Editing a nanobody against a YkuD domain-containing protein

The target is a YkuD domain-containing protein from unclassified Cyanobacteriota, possibly a single domain of it: MGMSYMLTFFMDLRPSNTLLEGRMILTKNGELIDIYRATSGSVGNQDRDDTDSKGRGAIPATMEVGLKNYWVETKAIPMPNKKGIEGNFYAIKPFTVSVGGVQRGDFGVHADANVPGSAGCIVLPPDGNGWKVFQERMRDISKEGVGRVPLQVVYW

The starting nanobody, numbered sequentially along its chain like the target, is: EVQLVESGGGLVQPGGSLRLSCTASGMIYRILQMGWYRQAPGNQRELAATIYIGDQTLYADSVKGRFTISRDKNTVYLQMNSLKPEDTAVYYCHLLFLDRSLDAGFYWGQGTQVTVSS

Predicted structure:
């Protein structure tokens, strides 16, 4: 309890011809640790009604799928040869959710490698230090014996 | 250019109740969190309770079941029931927010004294 971490991902979903970008923040005991540039979903598929679009839309909001929170696993899964990831992958649980009668899943946090955006994973742009810092934080949290961090996904 | 206005502290007998409030105003695009931290003399400041943008809450173990945090727009409330002498502290409102550039900022309130004593 004295070492409670929280991740919050938020984005203003709307119709767009360009990749929309939001933010993900990390707090510890309610105090800000980091803020990251982040996005979810692909160009043209980041509207509010796209969260039930398997393989295209943003990760569904936590409230939309009836969850208290998702969880981000703090131990990386190395996927150096997985196209679209090409590096560390931090799994998001639960593995599958239902939104508007559609099953979606296999979400994670990883770098935005080759094509801007994602099929639903929360991705951090490769430019700047955000992805490096996120990985350092997850490693440090894992070393504290914390295997998962709660994740809130909130859209406006 | 952000202001926090705290109220509701005071002196109360053990077993009593108090309700703290804190209103945020100024150049705020989105409120990410509001919460309450407390500091007793000779101690480090510690979290009492916080409420996140998605309405999930976090409580310190020492107050769980006795304190309830809630938020209405830009105002956060802490309902403190079954107060004990060890709850005696200065309670600070905490705001975590985004500006319109999506930069994060935070503010601490000036603090309000809560004293639980017979």
């Amino acid at each position: 309890m004295g070492m409670s971490y929280m991740l919050t991902f938020f984005m203003d979903l709307r119709p767009s011809n360009t990749l929309l970008e939001g933010r993900m923040i990390l707090t510890k005991n309610g105090e800000l640790i980091d803020i990251y540039r982040a996005t979810s979903g692909s160009v043209g598929n980041q509207d509010r009604d796209d969260t039930d679009s398997k393989g295209r839309g943003a990760i569904p909001a936590t409230m939309e799928v009836g969850l208290k929170n998702y969880w981000v696993e703090t131990k990386a899964i190395p996927m150096p040869n997985k196209k679209g990831i090409e590096g560390n992958f931090y799994a998001i649980k639960p593995f599958t959710v239902s939104v508007g009668g559609v099953q979606r899943g296999d979400f994670g946090v990883h770098a935005d490698a080759n094509v801007p955006g994602s099929a639903g994973c929360i991705v951090l742009p490769p430019d700047g230090n955000g992805w490096k810092v996120f990985q350092e934080r997850m490693r440090d949290i894992s070393k504290e014996g914390v295997g998962r961090v709660p994740l809130q996904v909130v859209y406006w | 250019e952000v202001q926090l206005v705290e109220s509701g502290g005071g002196l109360v007998q053990p077993g009593g109740s108090l309700r703290l409030s804190c209103t945020a105003s100024g150049m705020i695009y989105r409120i990410l969190q509001m919460g309450w931290y407390r500091q007793a003399p000779g101690n480090q400041r510690e979290l009492a309770a916080t409420i996140y943008i998605g309405d999930q809450t976090l409580y310190a173990d020492s107050v769980k079941g006795r304190f309830t945090i809630s938020r209405d727009k830009n105002t956060v409330y802490l309902q403190m029931n079954s107060l004990k002498p060890e709850d005696t502290a200065v309670y600070y409102c905490h705001l975590l927010f985004l500006d319109r550039s999506l930069d994060a900022g935070f503010y601490w309130g000036q603090g309000t004294q809560v004293t639980v004593s017979s």

All structures and binding changes here are computed predictions, unconfirmed by measurement.

The first variant combines R30G in CDR1 with I53L in CDR2. Binder R30 rests on target W156, and I53 on target V154 and W156. If you make both edits, predicted binding goes down sharply. L53 keeps the same partners, while glycine only grazes W156. Losing the side chain at 30 is the likelier cause, though the pairing prevents a firm verdict. The starting design remains the incumbent, the best so far.

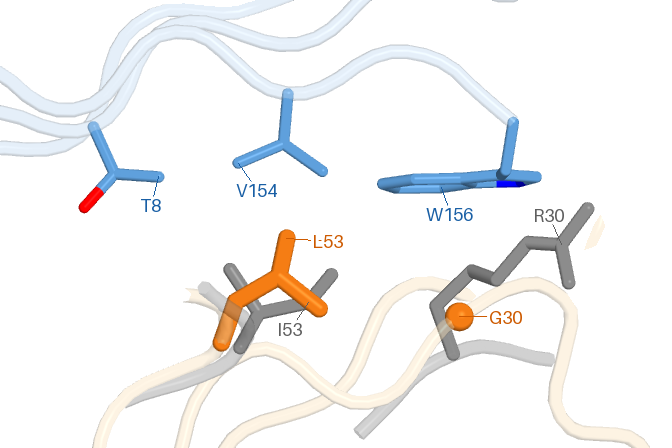
R30G and I53L near target T8, V154 and W156, with old side chains gray, new ones orange and target residues blue. Throughout, dashed lines are the polar contacts of just the one model drawn; only those that persist from model to model count as bonds in the text.

Q56D changes a CDR2 glutamine that lies against target M6 and K68 and hydrogen-bonds to N69. Predicted binding deteriorates greatly. Aspartate retains only K68. A short, charged side chain may be a poor neighbour for the nonpolar M6, even with a lysine nearby.

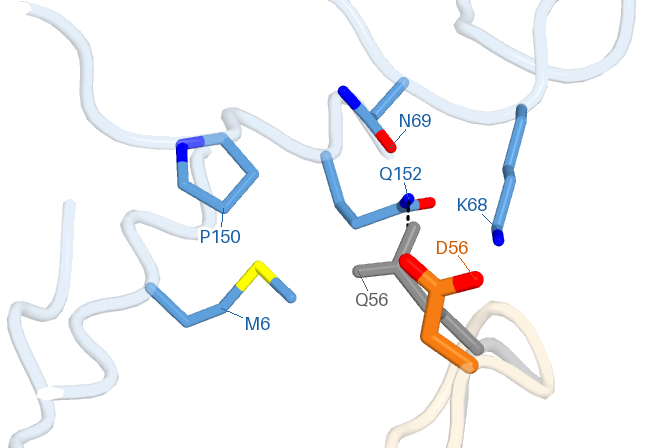
Q56D near target M6, K68, N69 and Q152.

Next come D55G in CDR2 and S101Y in CDR3. D55 has no steady target contact, and S101 just brushes target R23. In a word, the prediction is better. G55 only skims target Q152 and Y101 stays marginal to R23, while binder Y29 gains a hydrogen bond to target D12. Glycine may ease the CDR2 turn, but neither edit can be credited alone. Both enter the incumbent.

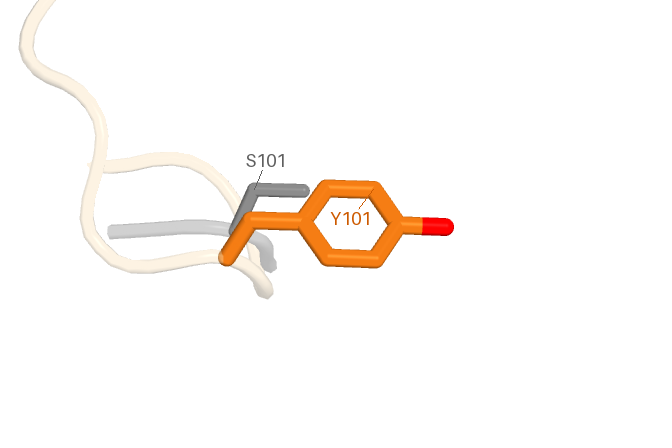
S101Y, with no target residue close enough to be drawn.

R30I replaces an arginine that, in this incumbent, touches target F10 and W156 and forms a salt bridge with D12. With this edit, predicted binding goes up. Isoleucine gives up the salt bridge but keeps both aromatic partners, suggesting that nonpolar contact is what counts here. The edit is carried forward.

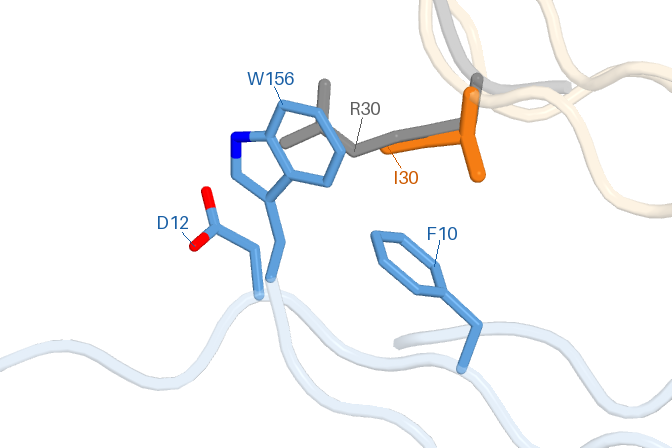
R30I beside target F10, D12 and W156.

L98E and L102D alter two CDR3 leucines. L98 sits against target F10, and L102 lies along target R23, with a backbone hydrogen bond to it. Predicted binding deteriorates. Both acids form salt bridges with R23, but position 98 leaves F10 and the binder adopts a different pose. The charge pairs apparently do not repay the lost hydrophobic contact.

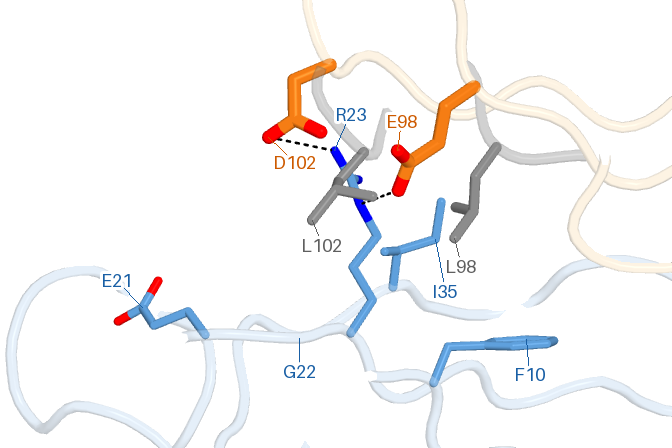
L98E and L102D near target F10, R23 and I35.

L58I edits a CDR2 residue that touches target S4. The predicted effect is best summed up as neutral. Isoleucine makes no steady contact, while binder Y52 gains a hydrogen bond to target T27. The S4 contact seems dispensable, and the incumbent keeps leucine.

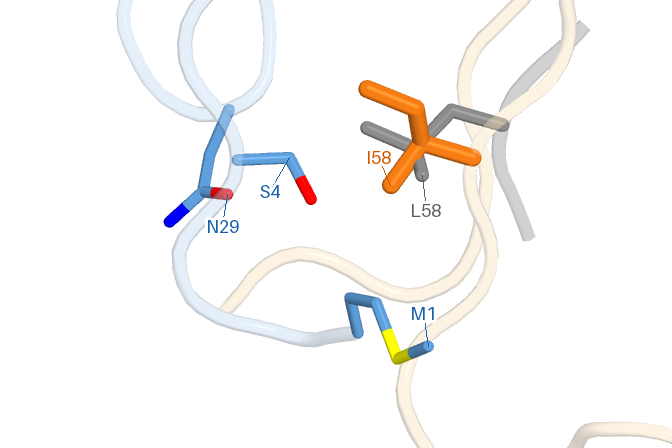
L58I near target M1, S4 and N29.

Q33K in CDR1 is paired with Y52F in CDR2. Both original residues touch target G30, and Y52 also hydrogen-bonds to its backbone and leans on M6. If you make these edits, predicted binding falls steeply. K33 bonds to the G30 backbone, F52 contacts M6 and T27 but loses its bond, and framework Y37 loses its bond to the backbone of target N29. Either the missing hydroxyl or the long, charged lysine could be unsettling the grip on this target loop.

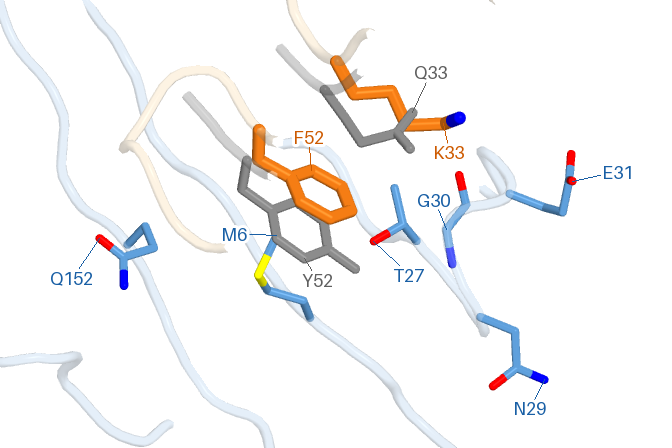
Q33K and Y52F near target M6, T27, N29 and G30.

L98F places an aromatic ring where the binder's leucine meets target F10. Modelled binding deteriorates markedly. Phenylalanine reaches F10, R23 and I35, yet binder Q33 and Y52 lose their packing against target G30, and W108 leaves E31. The larger side chain probably makes room for itself at the expense of the fit elsewhere.

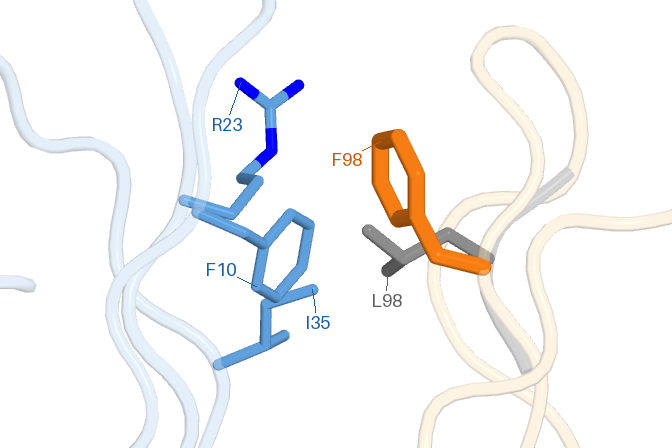
L98F among target F10, R23 and I35.

Q33N shortens the binder glutamine that rests against target G30. The prediction, in a word, is better. Asparagine keeps that contact and adds a hydrogen bond to the G30 backbone, while binder L58 gains contact with target N29. Glycine leaves its backbone accessible, and the shorter amide seems well sized to meet it. N33 joins the incumbent.

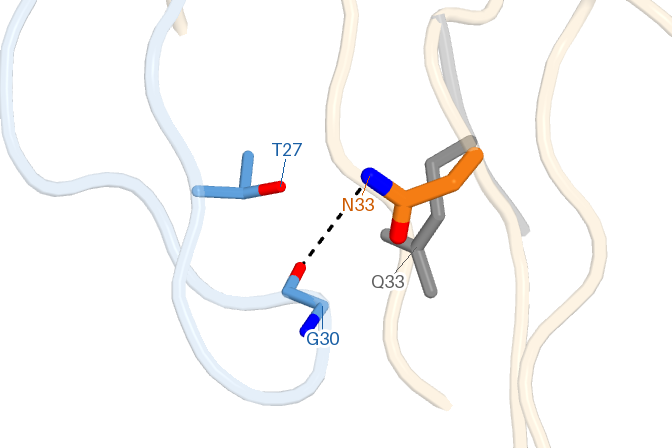
Q33N beside target T27 and G30.

H94R changes a histidine at the base of CDR3 that touches target E31. Make this edit and predicted binding goes down. Arginine forms a salt bridge with E31 and bonds to the backbone of target G30. However, binder Y37 trades its bond to the N29 backbone for one to E31, and N33 loses its packing against G30. The long side chain appears to disrupt an arrangement worth more than its salt bridge.

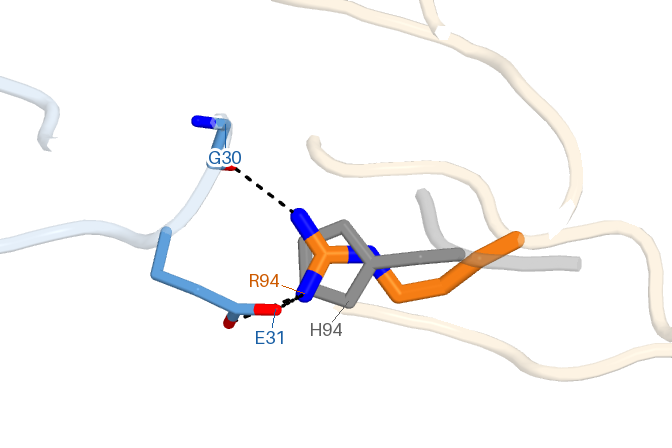
H94R beside target G30 and E31.

I53F enlarges the binder residue lying against target V154 and W156. Predicted binding remains comparable. The ring only grazes W156, and binder L98 gains contact with target I25. Close packing at 53 seems to contribute little, and the incumbent stands.

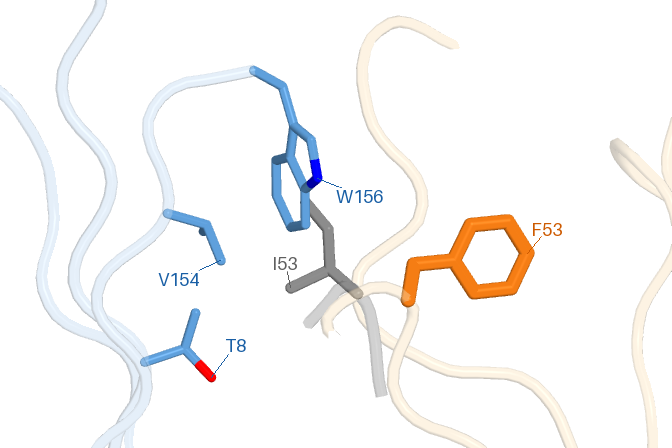
I53F near target T8, V154 and W156.

I53T puts a small polar residue in place of the same isoleucine, next to target V154 and W156. One word covers the prediction: neutral. Threonine, branched like isoleucine, keeps both contacts and is not adopted. This tolerance adds to the suspicion that R30G caused the first variant's loss.

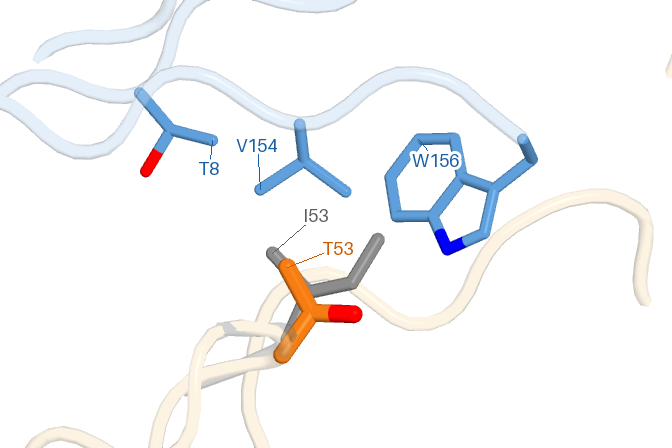
I53T near target T8, V154 and W156.

L98V trims a binder leucine that now only lightly touches target F10, I25 and I35. With valine there, predicted binding goes down. V98 settles against F10, but binder Y29 and I30 lose that ring, and N33 loses its packing against target G30. Since phenylalanine also fares poorly, leucine may act as a spacer whose size keeps the other contacts in place.

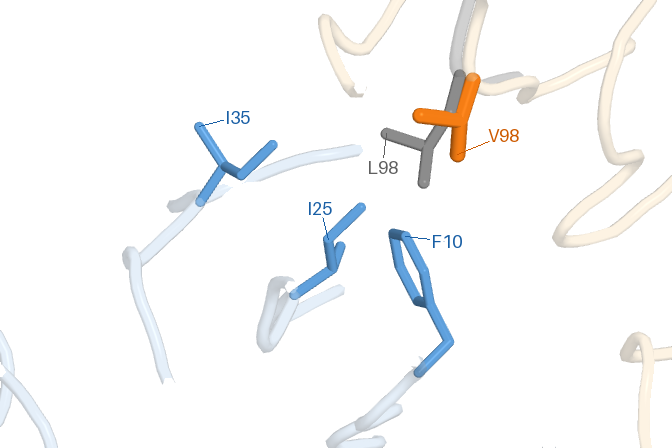
L98V among target F10, I25 and I35.

L32T in CDR1 comes with L102S in CDR3. Binder L32 touches target I25, while L102 touches target F10 and R23 and bonds to R23 through its backbone. Expected binding deteriorates. T32 shifts to F10, which binder Y29 and S102 no longer reach, though S102 stays bonded to R23. Smaller polar residues probably cover this hydrophobic patch less well, but their separate effects are unknown.

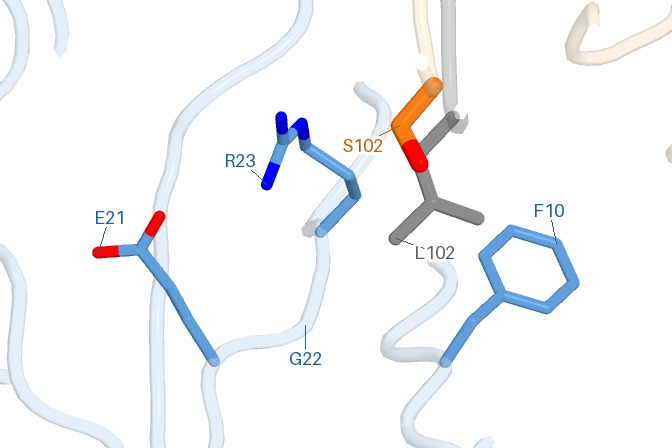
L102S near target F10, G22 and R23.

I30R and Y101S restore two starting residues. Binder I30 lies against target F10, and Y101 is at the fringe of target R23. Taken together, their predicted effect is neutral. R30 contacts W156 instead, and S101 remains peripheral. Isoleucine's earlier advantage may depend on context or be offset here by the serine, and the contacts do not settle which. The incumbent is unchanged.

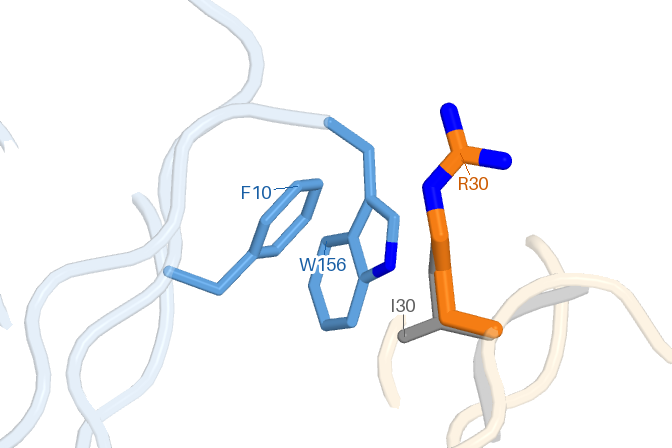
I30R near target F10 and W156.

Q56V replaces a binder glutamine that now touches target M6, K68, N69 and Q152, hydrogen-bonding to N69 and the K68 backbone. If you make this edit, predicted binding stays put. Valine loses the bonds but still meets M6, K68 and Q152. Aspartate's penalty therefore more plausibly came from its charge or the lost M6 contact than from a missing hydrogen bond. Q56 is retained.

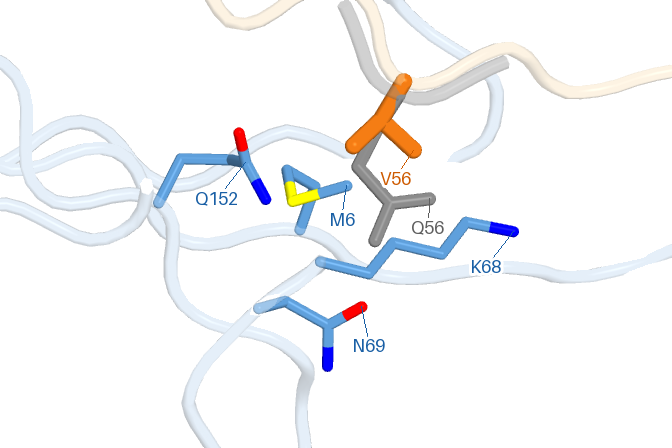
Q56V near target M6, K68, N69 and Q152.

L32Y enlarges the binder leucine that rests on target I25. Predicted binding deteriorates. Tyrosine contacts target T8, I25 and T27 and hydrogen-bonds to T8, but binder Y29 and I30 lose F10, and N33 loses its packing against target G30. As at position 98, extra bulk seems to win local contacts by displacing others.

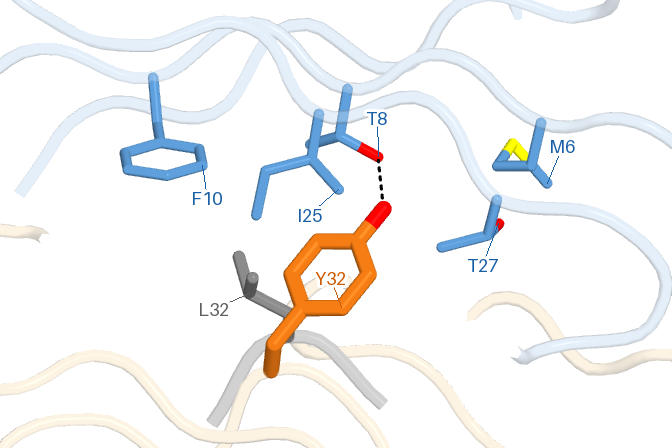
L32Y among target T8, F10, I25 and T27.

The best design overall carries R30I, Q33N, D55G and S101Y. It is predicted to bind far better than the start, with a confidently modelled interface: EVQLVESGGGLVQPGGSLRLSCTASGMIYIILNMGWYRQAPGNQRELAATIYIGGQTLYADSVKGRFTISRDKNTVYLQMNSLKPEDTAVYYCHLLFLDRYLDAGFYWGQGTQVTVSS

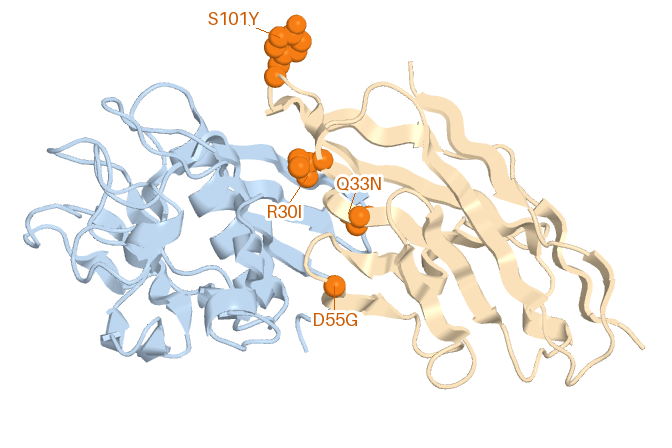
The final complex, with the target pale blue, the binder pale orange and side chains that differ from the start as orange spheres.

The predictions favor a binder that covers the target's hydrophobic patch around F10 and I25 while holding its N29 to E31 stretch. For the patch, they favor leucine at binder positions 32 and 98, probably also at 102, and a substantial side chain at 30, where isoleucine does at least as well as arginine. For the neighbouring stretch, they favor the short amide N33, with Y37 and Y52 bonding to the target's backbone and H94 against E31. Binder positions 53 and 58 look more forgiving, and 56 accepts glutamine or valine against target M6. The changes to avoid are aspartate at 56, aromatic bulk at 32 or 98, a smaller residue at 98, and salt bridges to target R23 or E31 that come at the cost of existing packing and backbone hydrogen bonds.